Substitutions in a minibinder against a tetratricopeptide repeat protein

A phenylalanine on one of the target's helices stands out at this site, with strands of the starting binder gathered against it. The target is a tetratricopeptide repeat protein from Pontibacterium sp., and the binder is a 68-residue minibinder. All structures, and all verdicts on whether binding rises, falls or holds, are computed rather than measured.

Target sequence: MTAIKLILIFCITTSHASEKGDIRRLSIKEIEPLVPEIIKKAQQGDPDSQLYLSFIYIKGITVKRNFNESLKWYNKAARNNQPEAQYGMGWNHLVGRYGFKKDPKTALSWFHKSAAGGYQKSYSMLGQLYRGLRFPFLKDSEKAYYWYKKSAEEGHYPSKARSEFMVGCYEYFGGGGNPINKSLGREYIERSRASGYKPADRYLLTGDPEVLYHMCFYR

Starting binder: MLKVKMTVRLEYDEGQKKWYIVVYLKFDDENPIVFEEVKSPEDKEEVLKKVLDIAKDIIDIKKELQGD

The predicted pose of the binder on its target:
Amino acid sequence: MTAIKLILIFCITTSHASEKGDIRRLSIKEIEPLVPEIIKKAQQGDPDSQLYLSFIYIKGITVKRNFNESLKWYNKAARNNQPEAQYGMGWNHLVGRYGFKKDPKTALSWFHKSAAGGYQKSYSMLGQLYRGLRFPFLKDSEKAYYWYKKSAEEGHYPSKARSEFMVGCYEYFGGGGNPINKSLGREYIERSRASGYKPADRYLLTGDPEVLYHMCFYR
Amino acid sequence: MLKVKMTVRLEYDEGQKKWYIVVYLKFDDENPIVFEEVKSPEDKEEVLKKVLDIAKDIIDIKKELQGD
Repeated sequence: MTAIKLILIFCITTSHASEKGDIRRLSIKEIEPLVPEIIKKAQQGDPDSQLYLSFIYIKGITVKRNFNESLKWYNKAARNNQPEAQYGMGWNHLVGRYGFKKDPKTALSWFHKSAAGGYQKSYSMLGQLYRGLRFPFLKDSEKAYYWYKKSAEEGHYPSKARSEFMVGCYEYFGGGGNPINKSLGREYIERSRASGYKPADRYLLTGDPEVLYHMCFYR
Repeated sequence: MLKVKMTVRLEYDEGQKKWYIVVYLKFDDENPIVFEEVKSPEDKEEVLKKVLDIAKDIIDIKKELQGD
């Protein structure tokens, strides 16, 4: 069996909290004149420029596309504390890509570094990992609640909306260090619906606590 | 419900002069790319096996995101 060369999951997204100065918002034609300076800064160790150079190589903007160069610069950005690249490293360890073993504990460490840098998608990922459904040895309901709460208050759609639903779950049924508070639970579920989270519509239409419990803890 | 859209392509990487399976994913507002080298795009058995291995990983990602 030939050794499988698994390749980096590279997260390319628009972030509402960090849209200023993010060149990936620009058209390819607008990026092209910026590439020489991005290369220079990346080589000098600037972590945002290293993330952008990774994007430049994966898109082939003024350079021939090169997946290995993209991976190299992505890893450098993560090591230089670029929070989005650290989020991607968390995913790489969660799924076990080229050069990375599937290691949820290491993934958790990367998501913590990313969250410390303010990358809001890592807040909901920490909530999910501490929820412990897939990796029971990581379960910590108080930490899950903390991180879902941080995502619900400081995050952006769609992570914000899903996290509001999960905060609502912990409040409604009691959990994550909270007593039962059905009124607050319903309030967060309504916030989740208003934020565009479709599953919240299903509960609010039926009003059935058993439907909600299944959505909260068995999905 | 988290929707995952997956587009699978066989693409030549000019920078390395190598063939890749490239999987373009969409998770809500995220667009990750998964790529894996293949020796030849004509070896359909090896290509299919690698696509299925990637698809298995994508299923794991979806389960983690949804808490299944």

Each variant is compared with the template, the best design so far. Substitutions are always in the binder, and the residues they contact belong to the target.

What happens with Val34 to Pro in strand 3 and Lys49 to Leu in the helix?

Result: Predicted affinity decreases sharply, and no reliable pose emerges. Val34 rests against the target's Ile9, while Lys49 has no lasting contact. Proline lacks a backbone NH and may disrupt the strand, though the leucine could also contribute.

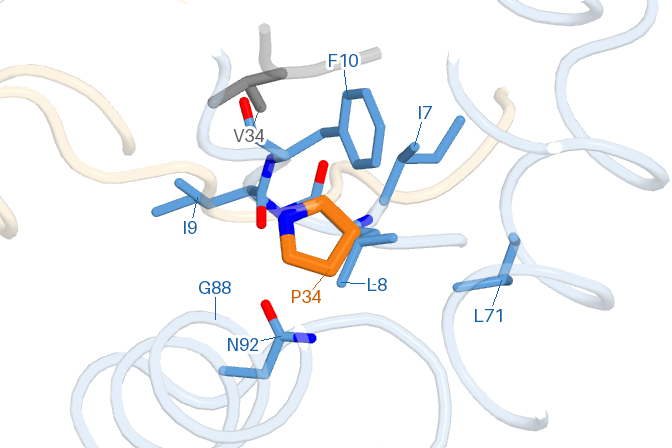
Val34 to Pro, overlaid on the template's pose near target Ile7, Leu8, Ile9 and Phe10, with the old side chain gray, the new one orange and target residues blue. Throughout, dashed lines are the polar contacts of just the one model drawn; the text follows the consensus of the predictions, so the two can differ.

How do Gly15 to Ala and Gln16 to Glu, both in the loop after strand 1, fare?

Result: The pair is predicted to be beneficial and joins the template. Ala15 trades glycine's backbone hydrogen bond to the target's Arg65 for packing on Asn66. Glu16 keeps glutamine's hydrogen bond to Asn68, and its charge may suit the nearby target Lys64 and Arg65. Elsewhere, binder Glu64 gains a salt bridge to Arg134 and binder Asp29 loses one to Lys121, so the source of the gain is uncertain.

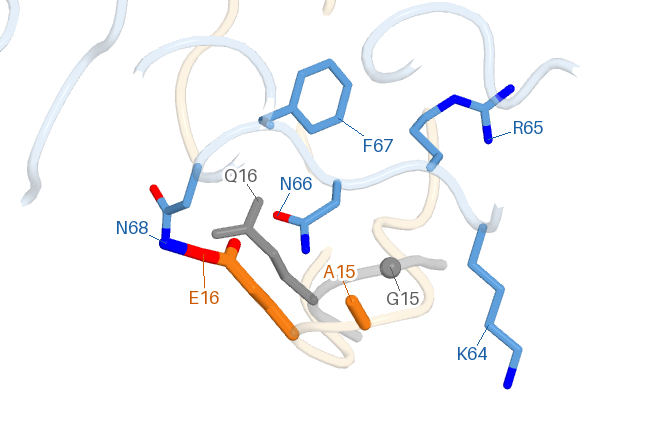
Gly15 to Ala and Gln16 to Glu beside target Arg65, Asn66 and Asn68.

What follows from Pro32 to Phe in strand 3 and Gln66 to Tyr in the helix?

Result: The variant is predicted to be neutral, and the template stays. Position 32 moves from the target's Phe10 to Cys11 and Trp91. Tyr66 keeps contact with Arg162 and adds Gln128, but loses a backbone hydrogen bond to Arg131. Binder Glu30 also loses its salt bridge to Lys121, so gains and losses may cancel.

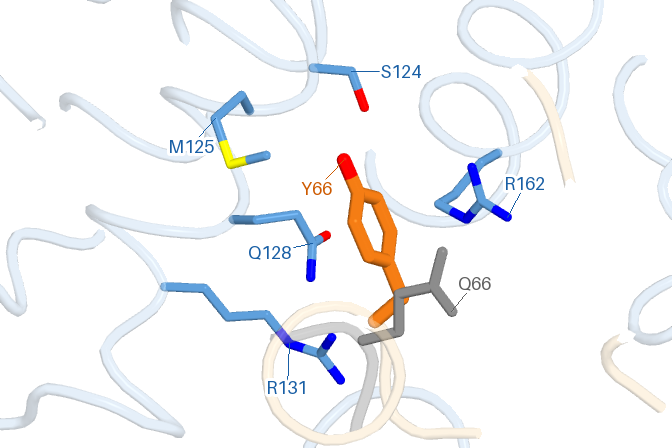
Gln66 to Tyr near target Gln128, Arg131 and Arg162.

What about Glu14 to Gln in the loop after strand 1, with Glu36 to Asp in strand 3?

Result: This variant scores far below the template and cannot be placed with confidence. Glu14 only grazes the target's Lys64 and Arg65, while Glu36 lies against Leu6 and forms a salt bridge with Arg97. Removing one acid and shortening the other could weaken attraction to these basic residues, but the contacts do not establish the cause.

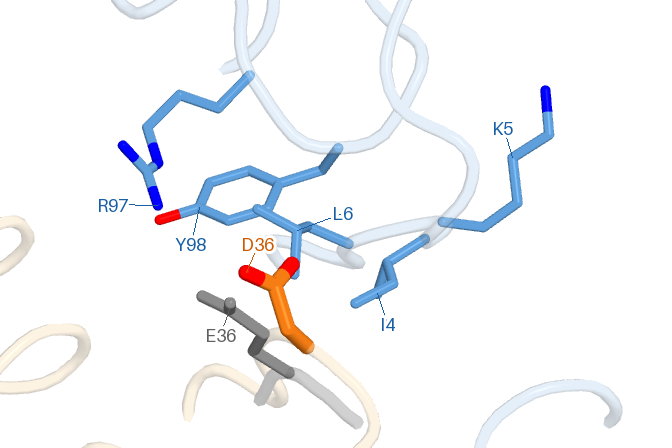
Glu36 to Asp, overlaid on the template's pose near target Leu6 and Arg97.

How does the design respond to Phe35 to Ser in strand 3 and Ile61 to Tyr in the helix?

Result: The pair is predicted to be strongly deleterious, with no dependable pose. Phe35 packs against the target's Ile7, Ile9, Ile58 and Phe67, a hydrophobic surface that small, polar serine probably cannot cover. Ile61 fits against Trp91, Leu94 and Val95, where tyrosine may be too bulky. Either could be responsible.

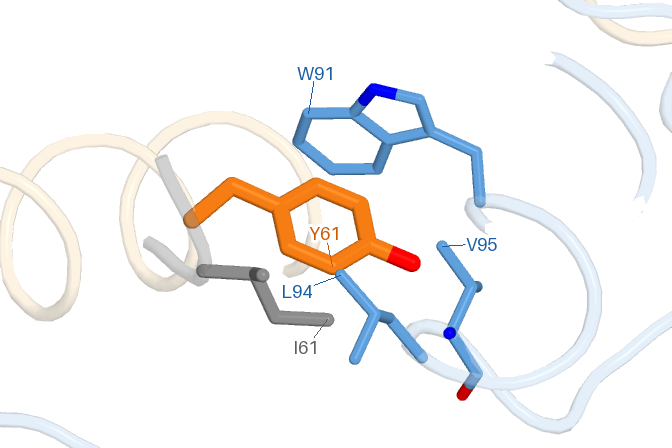
Ile61 to Tyr, overlaid on the template's pose near target Trp91, Leu94 and Val95.

What is the effect of Glu11 to Gly in strand 1 and Ile61 to Val in the helix?

Result: Predicted affinity decreases greatly, and the pose is again uncertain. Glycine removes Glu11's salt bridge to the target's Arg65 and its packing on Phe67, and may loosen the strand. Valine offers less surface to Trp91, Leu94 and Val95. Position 61 may need a close fit, though neither replacement there is tested alone.

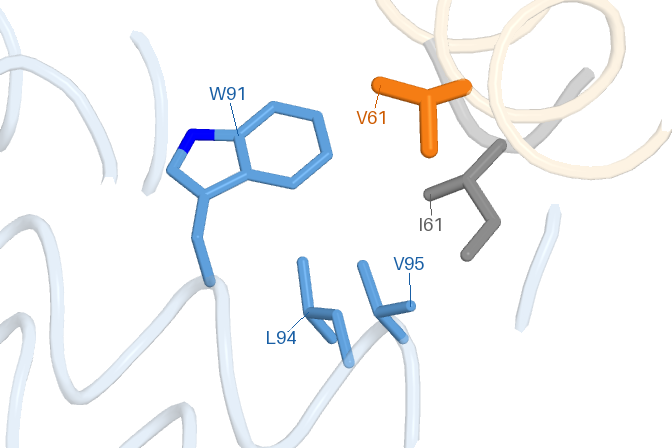
Ile61 to Val, overlaid on the template's pose near target Trp91, Leu94 and Val95.

What comes of Trp19 to Tyr in strand 2 and Glu36 to Lys in strand 3?

Result: The variant scores far above the template and replaces it. Neither residue at 19 holds a target contact, and Lys36 gives up glutamate's contacts with Leu6 and Arg97, so that salt bridge appears dispensable. The pose shifts: binder Ile33 gains a backbone hydrogen bond to the target's Tyr98, and binder Phe35 packs against that tyrosine. The benefit may come from this reseating, since the new side chains' own contacts do not explain it.

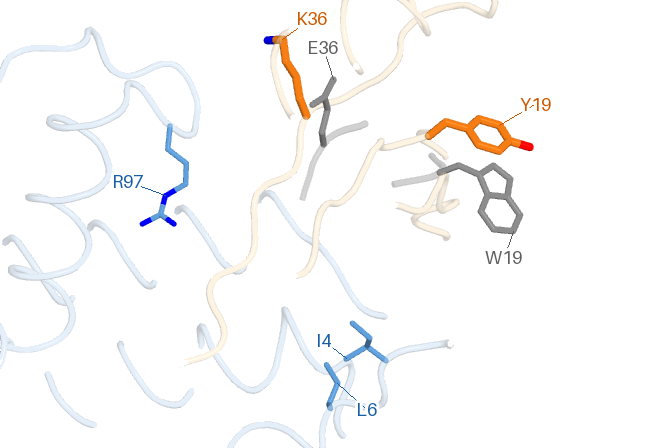
Trp19 to Tyr and Glu36 to Lys, shown with target Ile4, Leu6 and Arg97.

What does Leu10 to Lys in strand 1 do together with Pro32 to Phe in strand 3?

Result: Predicted affinity increases, and both substitutions are carried forward. Position 10 stays clear of the target. Pro32 only brushes Arg97, whereas Phe32 packs on Trp91, a plausible aromatic partner. Binder Tyr24 and Glu30 gain hydrogen bonds to Arg65 and Tyr87, respectively. Phe32 appeared earlier in a neutral variant, so it cannot take sole credit.

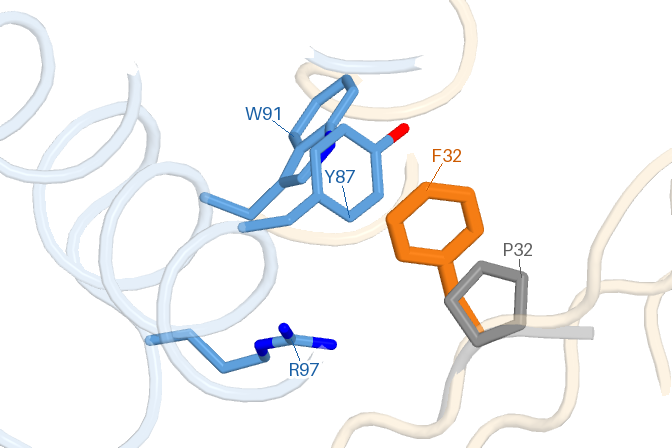
Pro32 to Phe near target Tyr87, Trp91 and Arg97.

How do Ala15 to Gly in the loop after strand 1 and Glu46 to Lys in the helix compare with the template?

Result: They score about level with it and are not kept. Glycine exchanges packing on the target's Asn66 for the backbone hydrogen bond to Arg65, apparently an even trade. Position 46 makes no regular contact with either charge.

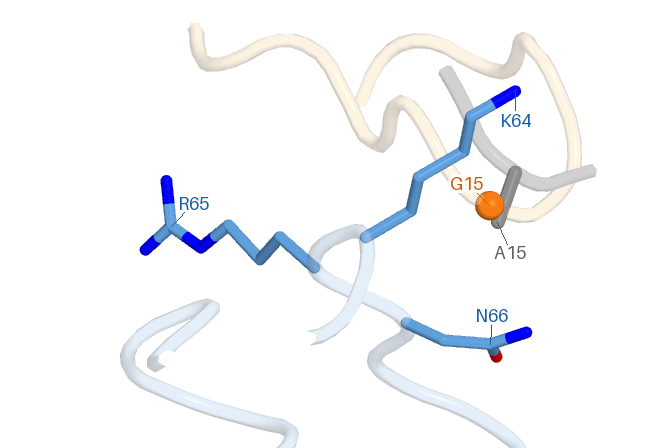
Ala15 to Gly beside target Lys64, Arg65 and Asn66.

What happens with Asp57 to Glu and Glu64 to Tyr, both in the helix?

Result: The pair is predicted to be deleterious. Glu57 retains packing on the target's Val95 and the salt bridge to Lys102, and adds a bridge to Arg134. Tyr64 packs on Arg134 and Arg219 but cannot form the salt bridge that Glu64 makes with Arg134. This suggests that the acid is better placed at 64.

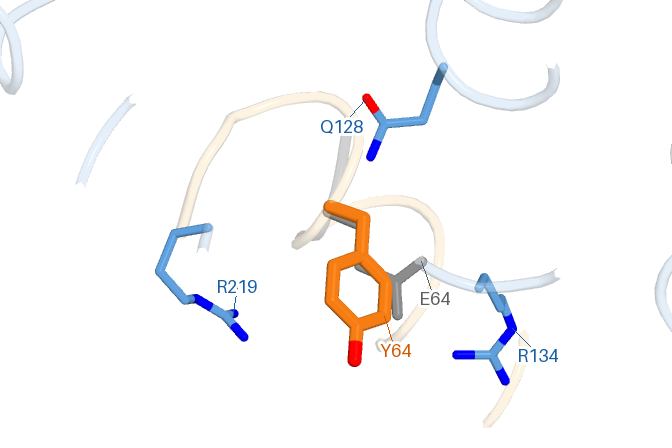
Glu64 to Tyr near target Gln128, Arg134 and Arg219.

What follows from Asp29 to Phe in the loop before strand 3 and Phe35 to Val in that strand?

Result: Predicted affinity decreases steeply, leaving no trustworthy pose. Asp29 touches the target's Pro158, where a ring might crowd the loop. Phe35 spans Ile58, Phe67, Leu71 and Tyr98, and valine is probably too short to do so. With the serine variant, this suggests that size matters at 35.

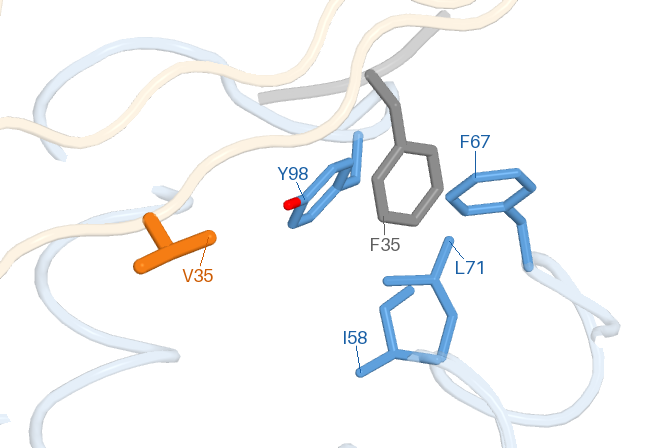
Phe35 to Val, overlaid on the template's pose near target Ile58, Phe67, Leu71 and Tyr98.

What about Tyr24 to Met in strand 2 and Asp28 to Glu in the following loop?

Result: Predicted affinity is essentially unchanged, and the template stands. Methionine loses tyrosine's hydrogen bond to the target's Arg65. Asp28 has no stable partner, while the longer glutamate reaches Tyr157, packing and hydrogen bonding there. One contact may offset the other.

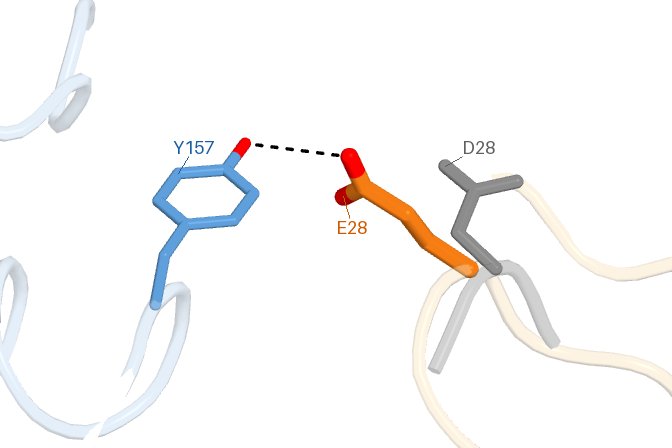
Asp28 to Glu beside target Tyr157.

How does the design take Asp29 to Ser in the loop before strand 3 and Ile33 to Ser in that strand?

Result: The pair is predicted to be neutral and is not adopted. Ser29 still touches the target's Pro158. Ser33 loses packing on Ile58 but preserves the backbone hydrogen bonds to Arg97 and Tyr98, which may matter more than the side chain. A new salt bridge from binder Glu30 to Lys121 could also compensate.

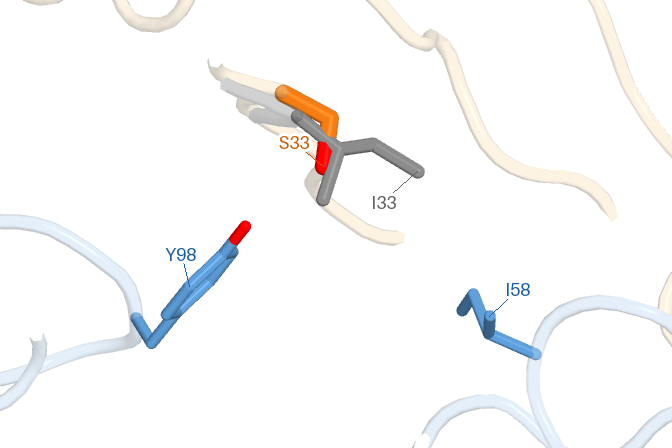
Ile33 to Ser near target Ile58 and Tyr98.

What is the effect of Asp13 to Asn in strand 1 and Phe32 to Tyr in strand 3?

Result: The variant scores below the template. Asp13 packs on the target's Asn66 and Phe67 and hydrogen bonds to the Phe67 backbone; Asn13 bonds to the Arg65 backbone instead. Tyr32 stays on Trp91, adding a hydrogen bond to it and contact with Cys11. However, the pose shifts and binder Ile33 loses its backbone bonds to Arg97 and Tyr98, which may outweigh the additions.

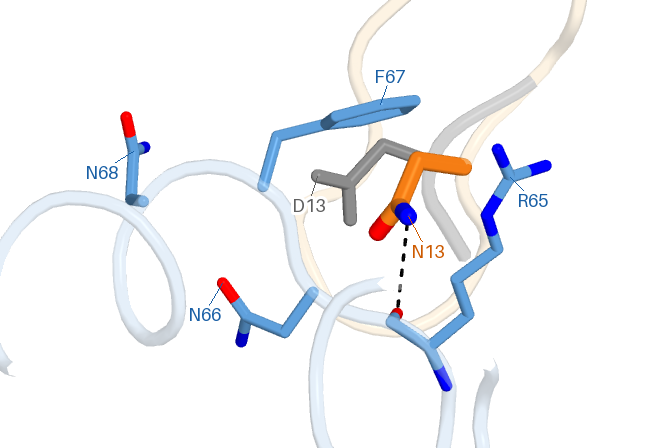
Asp13 to Asn beside target Arg65, Asn66 and Phe67.

What comes of Glu16 to Asn in the loop after strand 1 and Ile33 to Glu in strand 3?

Result: Predicted affinity holds roughly steady, so the template remains. Position 16 loses its packing and moves its hydrogen bond from the target's Asn68 to Asn66. Glu33, like serine, gives up Ile58 but keeps the backbone bonds to Arg97 and Tyr98, again suggesting that the main chain does the work here.

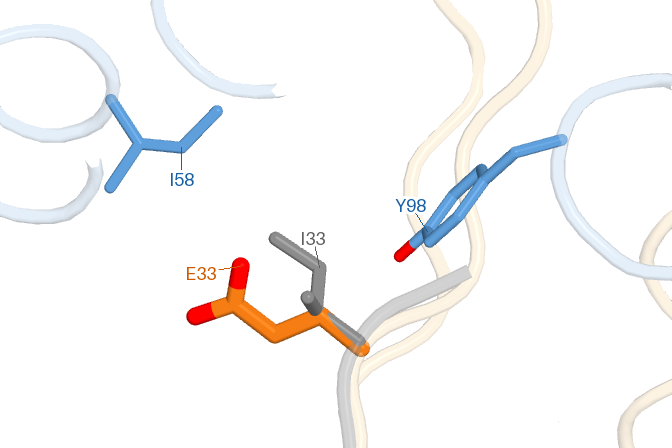
Ile33 to Glu near target Ile58 and Tyr98.

How do Phe32 to Trp and Phe35 to Trp, both in strand 3, fare?

Result: Together they are predicted to be highly deleterious. The pose shifts, and position 32 leaves the target's Trp91 for Leu8 and Phe10. Trp35 keeps Ile58 and Phe67 but exchanges Leu71 and Tyr98 for Ile7 and Ile9. The larger rings may not fit where the phenylalanines sit, though their effects cannot be separated.

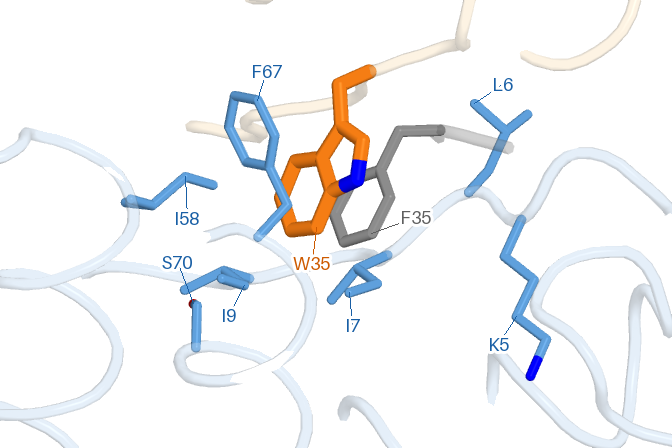
Phe35 to Trp near target Ile7, Ile9, Ile58 and Phe67.

What happens with Ala15 to Ser in the loop after strand 1 and Val22 to Phe in strand 2?

Result: The variant scores about the same as the template and is not retained. Ser15 stays against the target's Asn66 and adds hydrogen bonds to the Lys64 and Arg65 backbones. Phe22 keeps valine's contact with Phe67 and reaches Ile58. Meanwhile, binder Ile33 loses Ile58 and binder Tyr24 loses its bond to Arg65, perhaps balancing the gains.

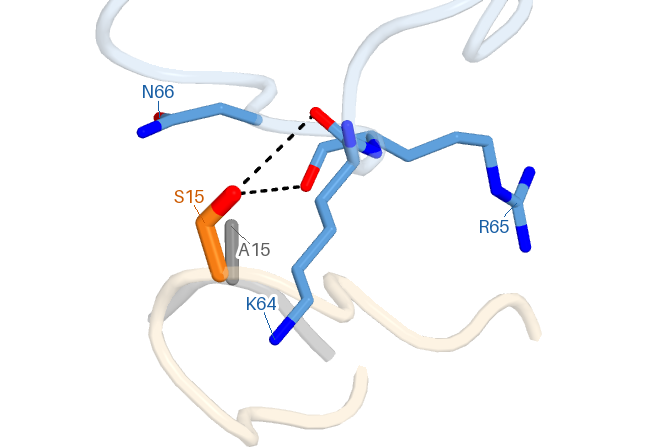
Ala15 to Ser beside target Lys64, Arg65 and Asn66.

The best design carries Leu10 to Lys, Gly15 to Ala, Gln16 to Glu, Trp19 to Tyr, Pro32 to Phe and Glu36 to Lys. It scores far above the starting binder, and its interface is predicted with confidence.

Final binder: MLKVKMTVRKEYDEAEKKYYIVVYLKFDDENFIVFKEVKSPEDKEEVLKKVLDIAKDIIDIKKELQGD

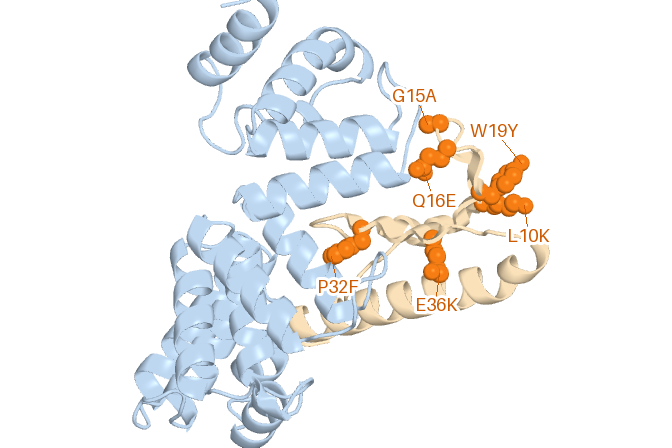
The final complex, with the target pale blue, the binder pale orange and side chains that differ from the start as orange spheres.

The predictions favor a binder that covers two hydrophobic patches, although paired substitutions leave each residue's share uncertain. Around the target's Phe67, they favor phenylalanine at binder position 35, supported by Tyr20 and Val22. Around the target's Trp91, they favor phenylalanine at binder position 32 and isoleucine at 61, with Ile58 of the binder alongside. Between the patches, binder position 33 supplies backbone hydrogen bonds to the target's Arg97 and Tyr98 and tolerates polar side chains.

At the edges, the predictions favor acids: binder Glu11 at the target's Arg65, Asp13 at the Phe67 backbone, Asp57 at Lys102 and Glu64 at Arg134. Binder position 15 accepts small residues, 16 accepts polar ones, and 36 needs no acid. The changes to avoid are those found in lower-scoring variants, chiefly proline at 34, glycine at 11, smaller or larger side chains at 35 and 61, larger rings at 32, and loss of the charge at 13 or 64.